# Side-chain preferences of a minibinder against a BLUF domain-containing protein

A phenylalanine on a β-strand marks the site considered here, with a tryptophan in a neighbouring loop and a helix alongside that presents proline, valine and glutamine. The target is a BLUF domain-containing protein from Betaproteobacteria, and the binder is a 69-residue minibinder. All structures and binding effects described here come from computation, and none from measurement at the bench.

Target sequence: MLTRLIYASETTQALTPAAVQHIVDRARANNTRLHLSGLLLFDSHSFLQVLEGHRAPLSELFGRIAADPRHRRIELLEVTPVDERRFAHWSMGFAAADAAHGELFLRFGGTPQFNPYAMSAAGALGLLERLGAAQSALPAARGRAARA

Starting binder sequence: MKKINGFEVEKVFESEDSAVYLVKFKGERYRVHVNKGFAYLIDDNGLLALSESDITLEEFLKKAREKLQ

Co-folded model of the target and the binder:
Amino acid sequence: MLTRLIYASETTQALTPAAVQHIVDRARANNTRLHLSGLLLFDSHSFLQVLEGHRAPLSELFGRIAADPRHRRIELLEVTPVDERRFAHWSMGFAAADAAHGELFLRFGGTPQFNPYAMSAAGALGLLERLGAAQSALPAARGRAARA
Amino acid sequence: MKKINGFEVEKVFESEDSAVYLVKFKGERYRVHVNKGFAYLIDDNGLLALSESDITLEEFLKKAREKLQ
Repeated sequence: MLTRLIYASETTQALTPAAVQHIVDRARANNTRLHLSGLLLFDSHSFLQVLEGHRAPLSELFGRIAADPRHRRIELLEVTPVDERRFAHWSMGFAAADAAHGELFLRFGGTPQFNPYAMSAAGALGLLERLGAAQSALPAARGRAARA
Repeated sequence: MKKINGFEVEKVFESEDSAVYLVKFKGERYRVHVNKGFAYLIDDNGLLALSESDITLEEFLKKAREKLQ
């Protein structure tokens, strides 16, 4: 059964840029092997991640994510069966959740600050989709001023 | 539009602790996000290609050039 999982977490200590790179690279390799897809948002402290794939490997992966000592305060925003992937093009995409995206944070989360713990599952999904699309160079979808 | 270390560079956002640059190298487009001391190079497909801290934009793009060659 195809499943979507969205969670928020925060770092237990400051991550170096090399550590962030390593986390993303490892996630991409693991996701490719397990036929998982997703997007990771990070603002230097808080994570918001969506993962999609088969329920069994996804559930097993989340167990490892939850046990990782590099983050804490792990909160599930959504675990739901889905008919189609929304993030199929990324084994693990990455987006910086910075002040440049304040309008999107306001639109989907109610304040211009990134706070995934205050978002609904639908708001988080909408934010993730918009940030994922903003990273893409689709001619019809490109237009920072027109779309954001 | 400036050229820095072979990149065409345009700053498109700036705040107290963040900046975003659109950059182009060898016909490929990237975004450089600087946020709270971190710098990220993200390609047009959302791939994180390089990350660093406590670095000038010029030095970051020099490292990016080495990685993208």

Each candidate makes one swap in the template, the best design up to that point. Swaps always refer to binder positions.

## 1. Candidate L48T

L48T, in the sixth strand, is predicted to diminish binding. Leu48 rests against target Gln21, Val24 and Phe94, and its backbone hydrogen-bonds to Gln21. The threonine variant cannot be placed reliably, perhaps because a short, polar side chain covers this largely hydrophobic patch poorly.

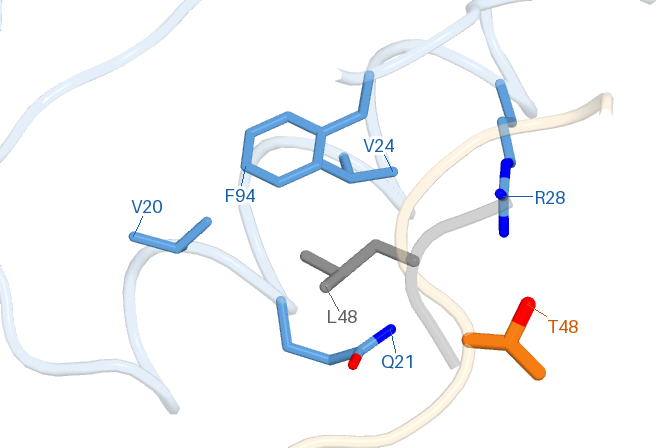
L48T near target Gln21, Val24 and Phe94, with the old side chain in gray, the new one in orange and target residues in blue. In every panel, a dashed line is a polar contact in that particular model; the text goes by what most predictions agree on, which may be fewer bonds.

## 2. Candidate F13E

The second-strand swap F13E is predicted to destabilize the complex. Phe13 covers target Ala99 and Ala100, whereas glutamate yields no dependable arrangement. Alanine methyl groups offer a carboxylate nothing in return for lost water, which may explain the preference for the ring.

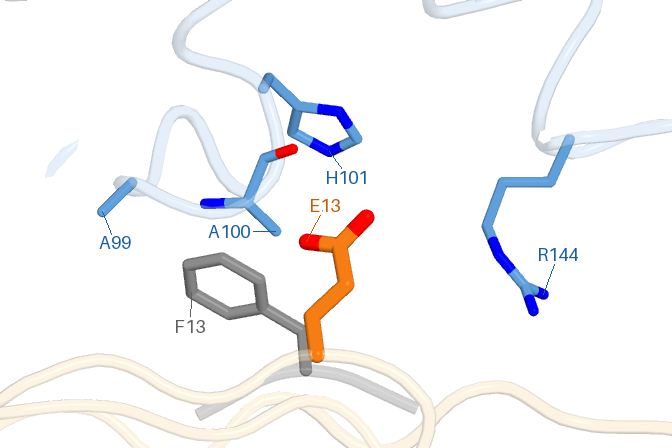
F13E, overlaid on the template's pose, beside target Ala99, Ala100 and His101.

## 3. Candidate R31I

Predicted binding diminishes with R31I, in the fourth strand. Arg31 only grazes target Ala134 and Gln135, yet isoleucine leaves the binder's position uncertain. Such light contact explains little, although arginine's reach and polarity may suit this end of a target helix.

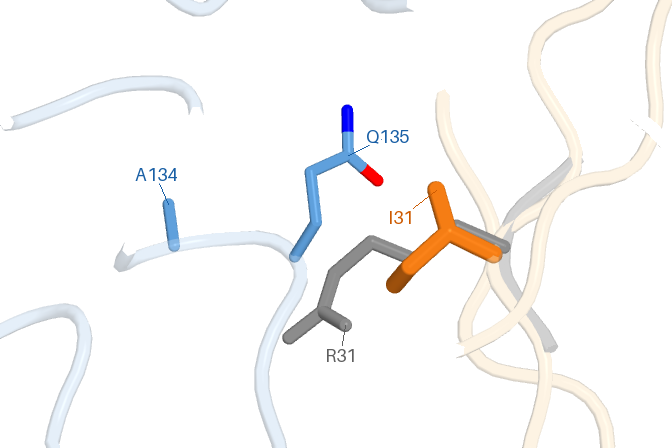
R31I, superimposed on the template's pose, with target Ala134 and Gln135.

## 4. Candidate Y40H

In the fifth strand, Y40H is predicted to destabilize the complex. Tyr40 lies against target Phe94 and Ala96, while the histidine variant has no well-defined binding mode. The smaller, more polar ring is probably a poorer partner for these nonpolar residues.

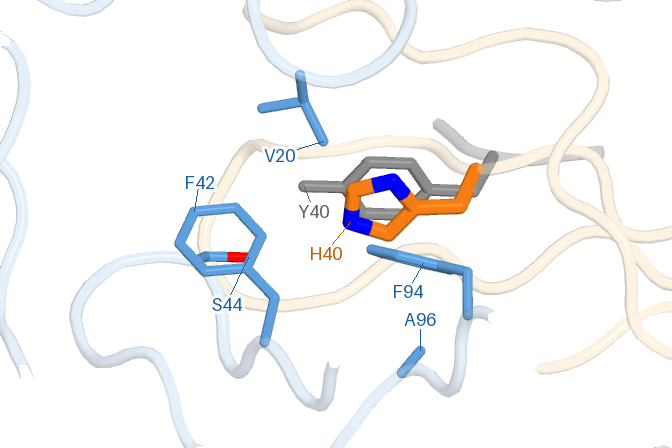
Y40H among target Val20, Phe42, Phe94 and Ala96.

## 5. Candidate N35A

The loop swap N35A is predicted to diminish binding. Asn35 sits against target Asp98, and with alanine the modelled placement becomes unreliable. A plausible cause is the loss of an amide that complements the acidic side chain.

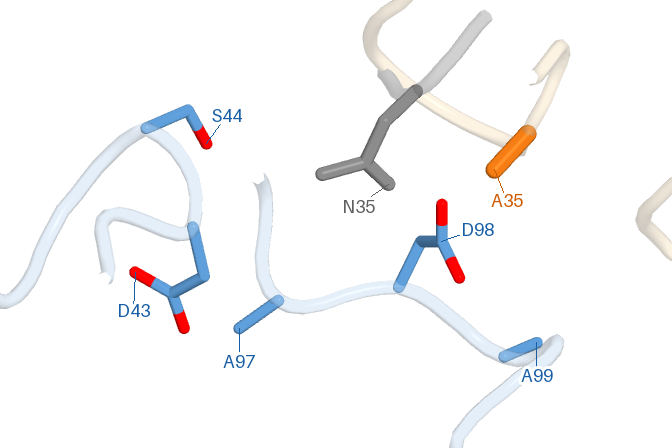
N35A beside target Ala97, Asp98 and Ala99.

## 6. Candidate Y40M

With Y40M, the complex is predicted to be less stable. Tyrosine's packing against target Phe94 and Ala96 gives way to an uncertain arrangement. Methionine is hydrophobic but flexible, so together with the histidine result this suggests that the position favors a broad aromatic ring.

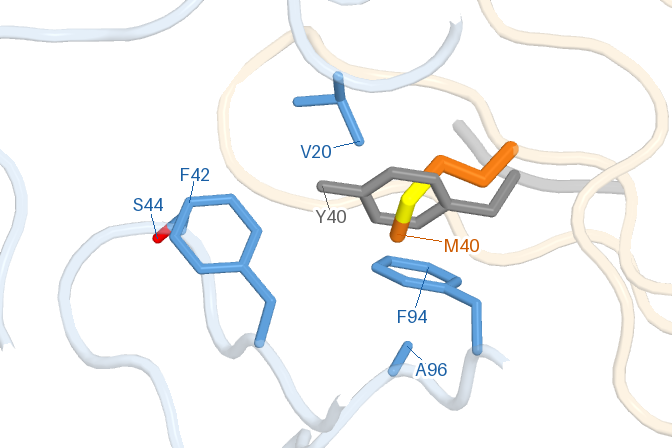
Y40M with target Val20, Phe42, Phe94 and Ala96.

## 7. Candidate L47M

L47M, in the sixth strand, leaves predicted binding essentially unchanged. Both side chains lean on target Arg28, presumably offering similar nonpolar surface to its aliphatic stem. The template keeps leucine.

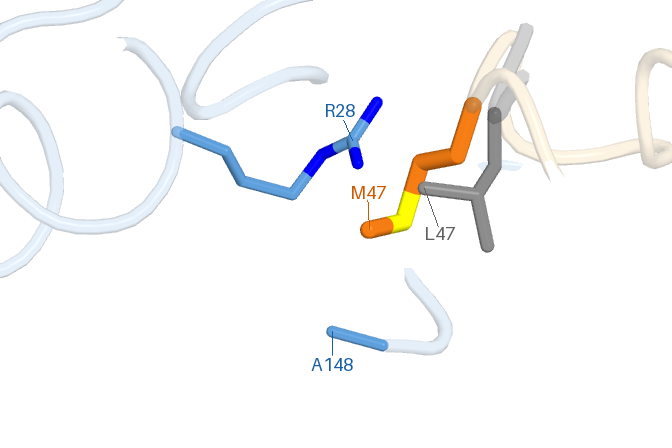
L47M next to target Arg28 and Ala148.

## 8. Candidate S51R

Further along that strand, S51R is predicted to diminish binding. Ser51 fits against target Pro17 and hydrogen-bonds to its backbone. No trustworthy placement emerges with arginine, which may be too long to reproduce this close approach.

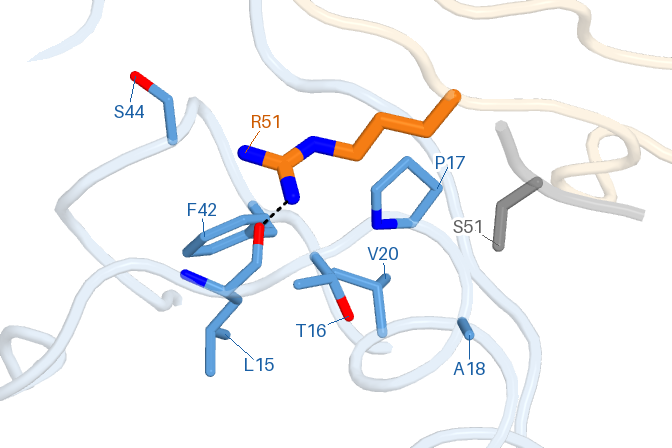
S51R near target Leu15, Thr16, Pro17 and Val20.

## 9. Candidate E52F

E52F, in the following loop, is predicted to destabilize the complex. Glu52 merely brushes target Pro17, and the phenylalanine variant has no clear docking geometry. These contacts do not account for the loss.

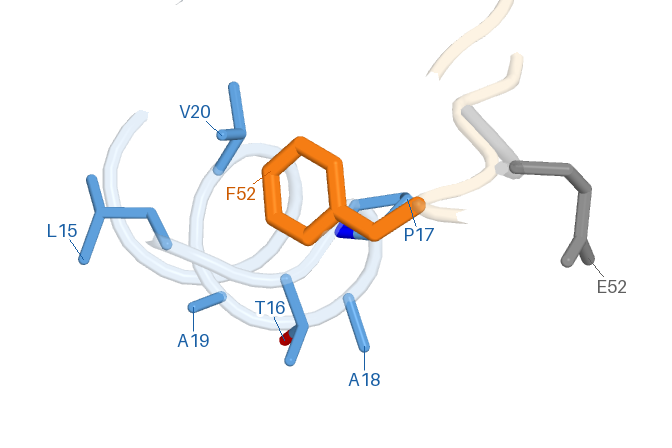
E52F, laid onto the template's pose, near target Thr16, Pro17 and Ala18.

## 10. Candidate L22I

The third-strand swap L22I makes no appreciable difference to predicted stability. Neither isomer keeps a persistent contact with the target, consistent with a neutral exchange. The starting design remains the template.

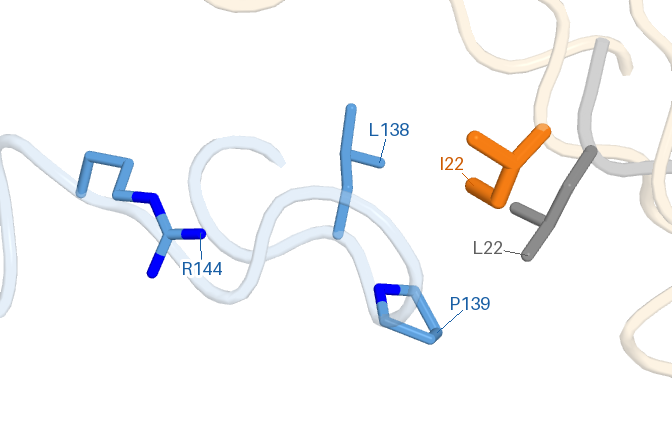
L22I with target Leu138, Pro139 and Arg144.

## 11. Candidate D44N

D44N, in the loop before the sixth strand, is predicted to boost binding greatly. Asp44 only skims target Gln135 and Ser136, whereas Asn44 makes a backbone hydrogen bond to target Trp90. Contacts also appear elsewhere: binder Asn35 hydrogen-bonds to target Asp98, binder Phe38 meets target Phe42, and binder Leu50 settles against target Gln21.

Asparagine keeps roughly the shape of aspartate without the charge. This may make the loop less costly to bury and let the whole binder seat more favorably. The swap is carried forward.

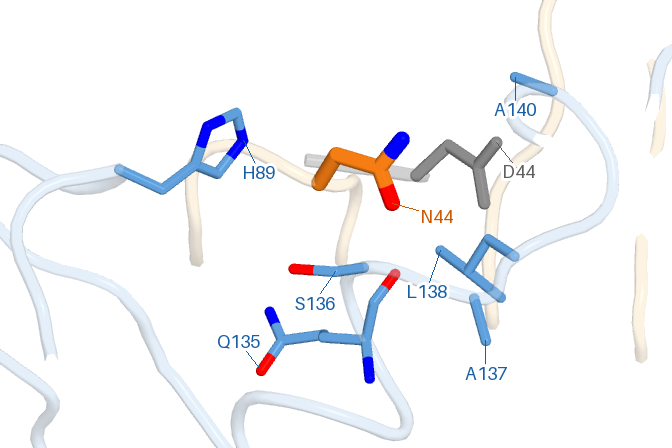
D44N near target His89, Gln135 and Ser136.

## 12. Candidate L50V

Added to the Asn44 template, the sixth-strand swap L50V is predicted to stabilize the complex. Leu50 touches target Pro17, Val20 and Gln21. Valine gives up Val20, retains the other two and adds a backbone hydrogen bond to Gln21. Binder Arg31 gains a hydrogen bond to the backbone of target Ala134, and binder Lys67 gains one to target Gln21, while binder Phe38 parts from target Phe42.

A compact, β-branched residue suits a strand and may let the main chain approach the target helix more closely. Val50 joins Asn44 in the template.

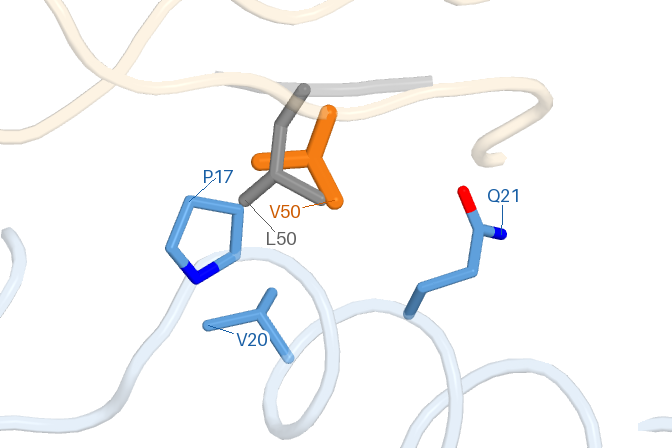
L50V against target Pro17, Val20 and Gln21.

## 13. Candidate N45W

Predicted binding holds about level with the loop swap N45W. Asn45 makes only glancing contact with target Arg28, His89, Trp90, Met92 and Gly93, while tryptophan rests on His89. The added packing brings no evident net benefit, and the swap is not retained.

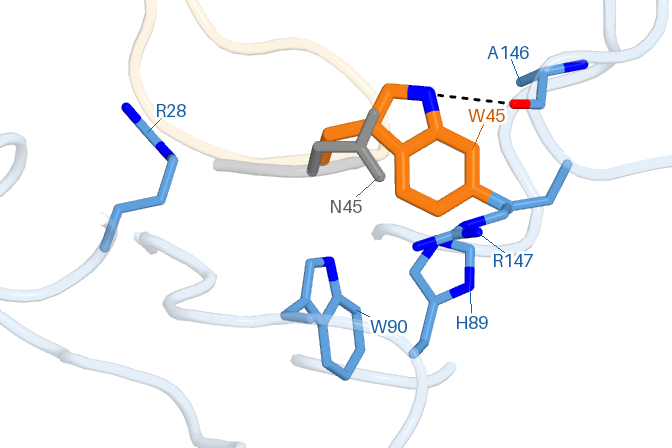
N45W beside target Arg28, His89 and Trp90.

## 14. Candidate V50R

V50R is predicted to destabilize the complex severely. Val50 nestles against target Pro17 and Gln21 and bonds to the latter through the backbone, but the arginine variant cannot be positioned with confidence. A long, charged side chain probably crowds a spot that accommodates leucine and favors valine.

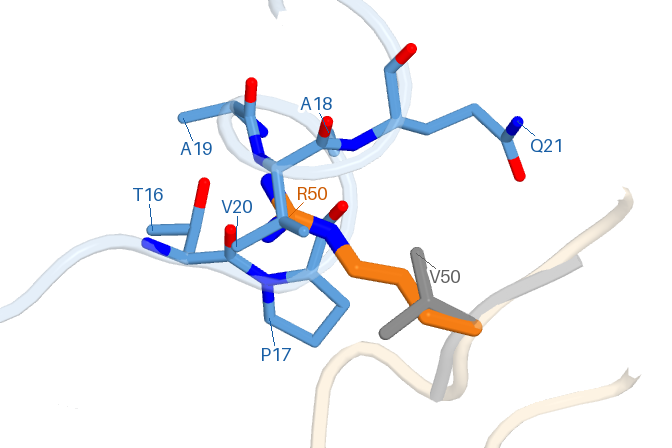
V50R, overlaid on the template's pose, with target Pro17, Val20 and Gln21.

## 15. Candidate D54K

The loop swap D54K is predicted to diminish binding sharply. Asp54 has no lasting contact with the target, yet lysine leaves the binding mode unresolved. The contacts offer no explanation, though reversing the charge might disturb the binder's own structure or its longer-range electrostatics.

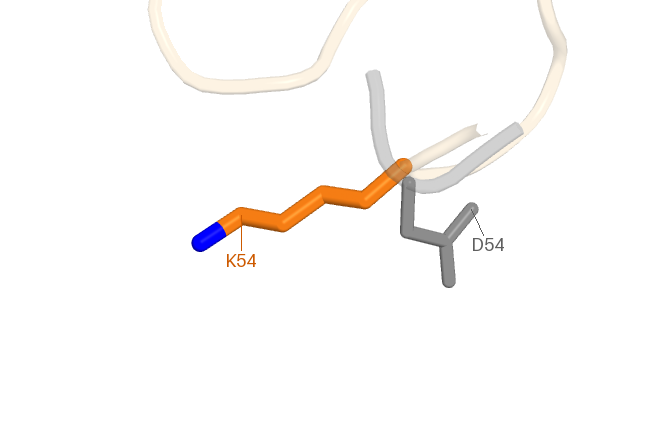
D54K, with no target residue close enough to be drawn.

## 16. Candidate N45G

N45G is predicted to leave the complex about as stable as before. Of asparagine's faint contacts, glycine keeps those with target Arg28, Trp90 and Met92. Target Gln21 gains a backbone hydrogen bond from binder Ala49 and loses its bond to binder Lys67, changes that may offset each other. The template keeps Asn45.

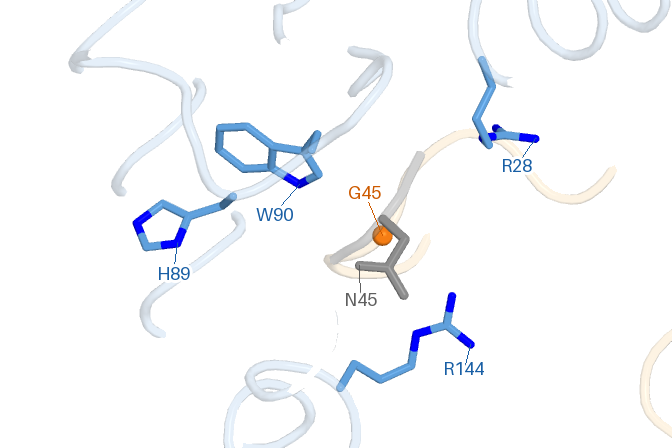
N45G near target Arg28, His89 and Trp90.

## What the target asks of a binder

The best design overall carries D44N and L50V. It is predicted to bind far more strongly than the starting design, and its interface is modelled with confidence.

Final binder sequence: MKKINGFEVEKVFESEDSAVYLVKFKGERYRVHVNKGFAYLIDNNGLLAVSESDITLEEFLKKAREKLQ

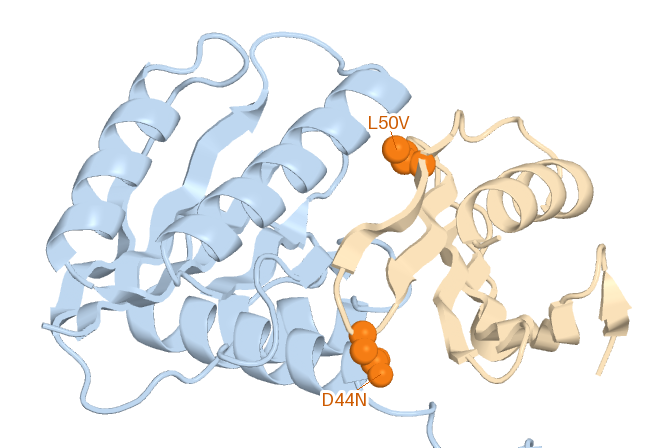
The final complex, with the target in pale blue, the binder in pale orange and the side chains changed by D44N and L50V as orange spheres.

In this model, binder Tyr40, Ile42 and Leu47 gather around target Phe94. Leu47 now meets target Val24 and Phe94, as binder Leu48 does in the starting design, which suggests that the sixth strand has shifted. The early results on that strand may therefore not transfer exactly. Binder Phe13 covers target Ala99 and Ala100, while binder Phe38, Val50 and Glu52 adjoin target Pro17. Hydrogen bonds link binder His33 and Asn35 to target Asp98, binder Asn44 to target Trp90, and binder Val50 and Lys67 to target Gln21. Binder Arg31 bonds to the target backbone at Ala134, Gln135 and Ala137.

The predictions thus favor a nonpolar centre edged with hydrogen bonds. On the binder, they prefer large aromatic rings at 13 and 40, arginine at 31, asparagine at 35 and, in the starting arrangement, leucine at 48 and serine at 51. The gains come from modest changes: a neutral amide at 44 and a compact hydrophobic side chain at 50. Position 45 tolerates both glycine and tryptophan, and 22 and 47 accept conservative swaps in the starting design. The predictions disfavor arginine at 50 or 51, more polar replacements on the hydrophobic patches, and the swaps tried at Glu52 and Asp54, even though these acidic residues show little or no target contact in the templates tested.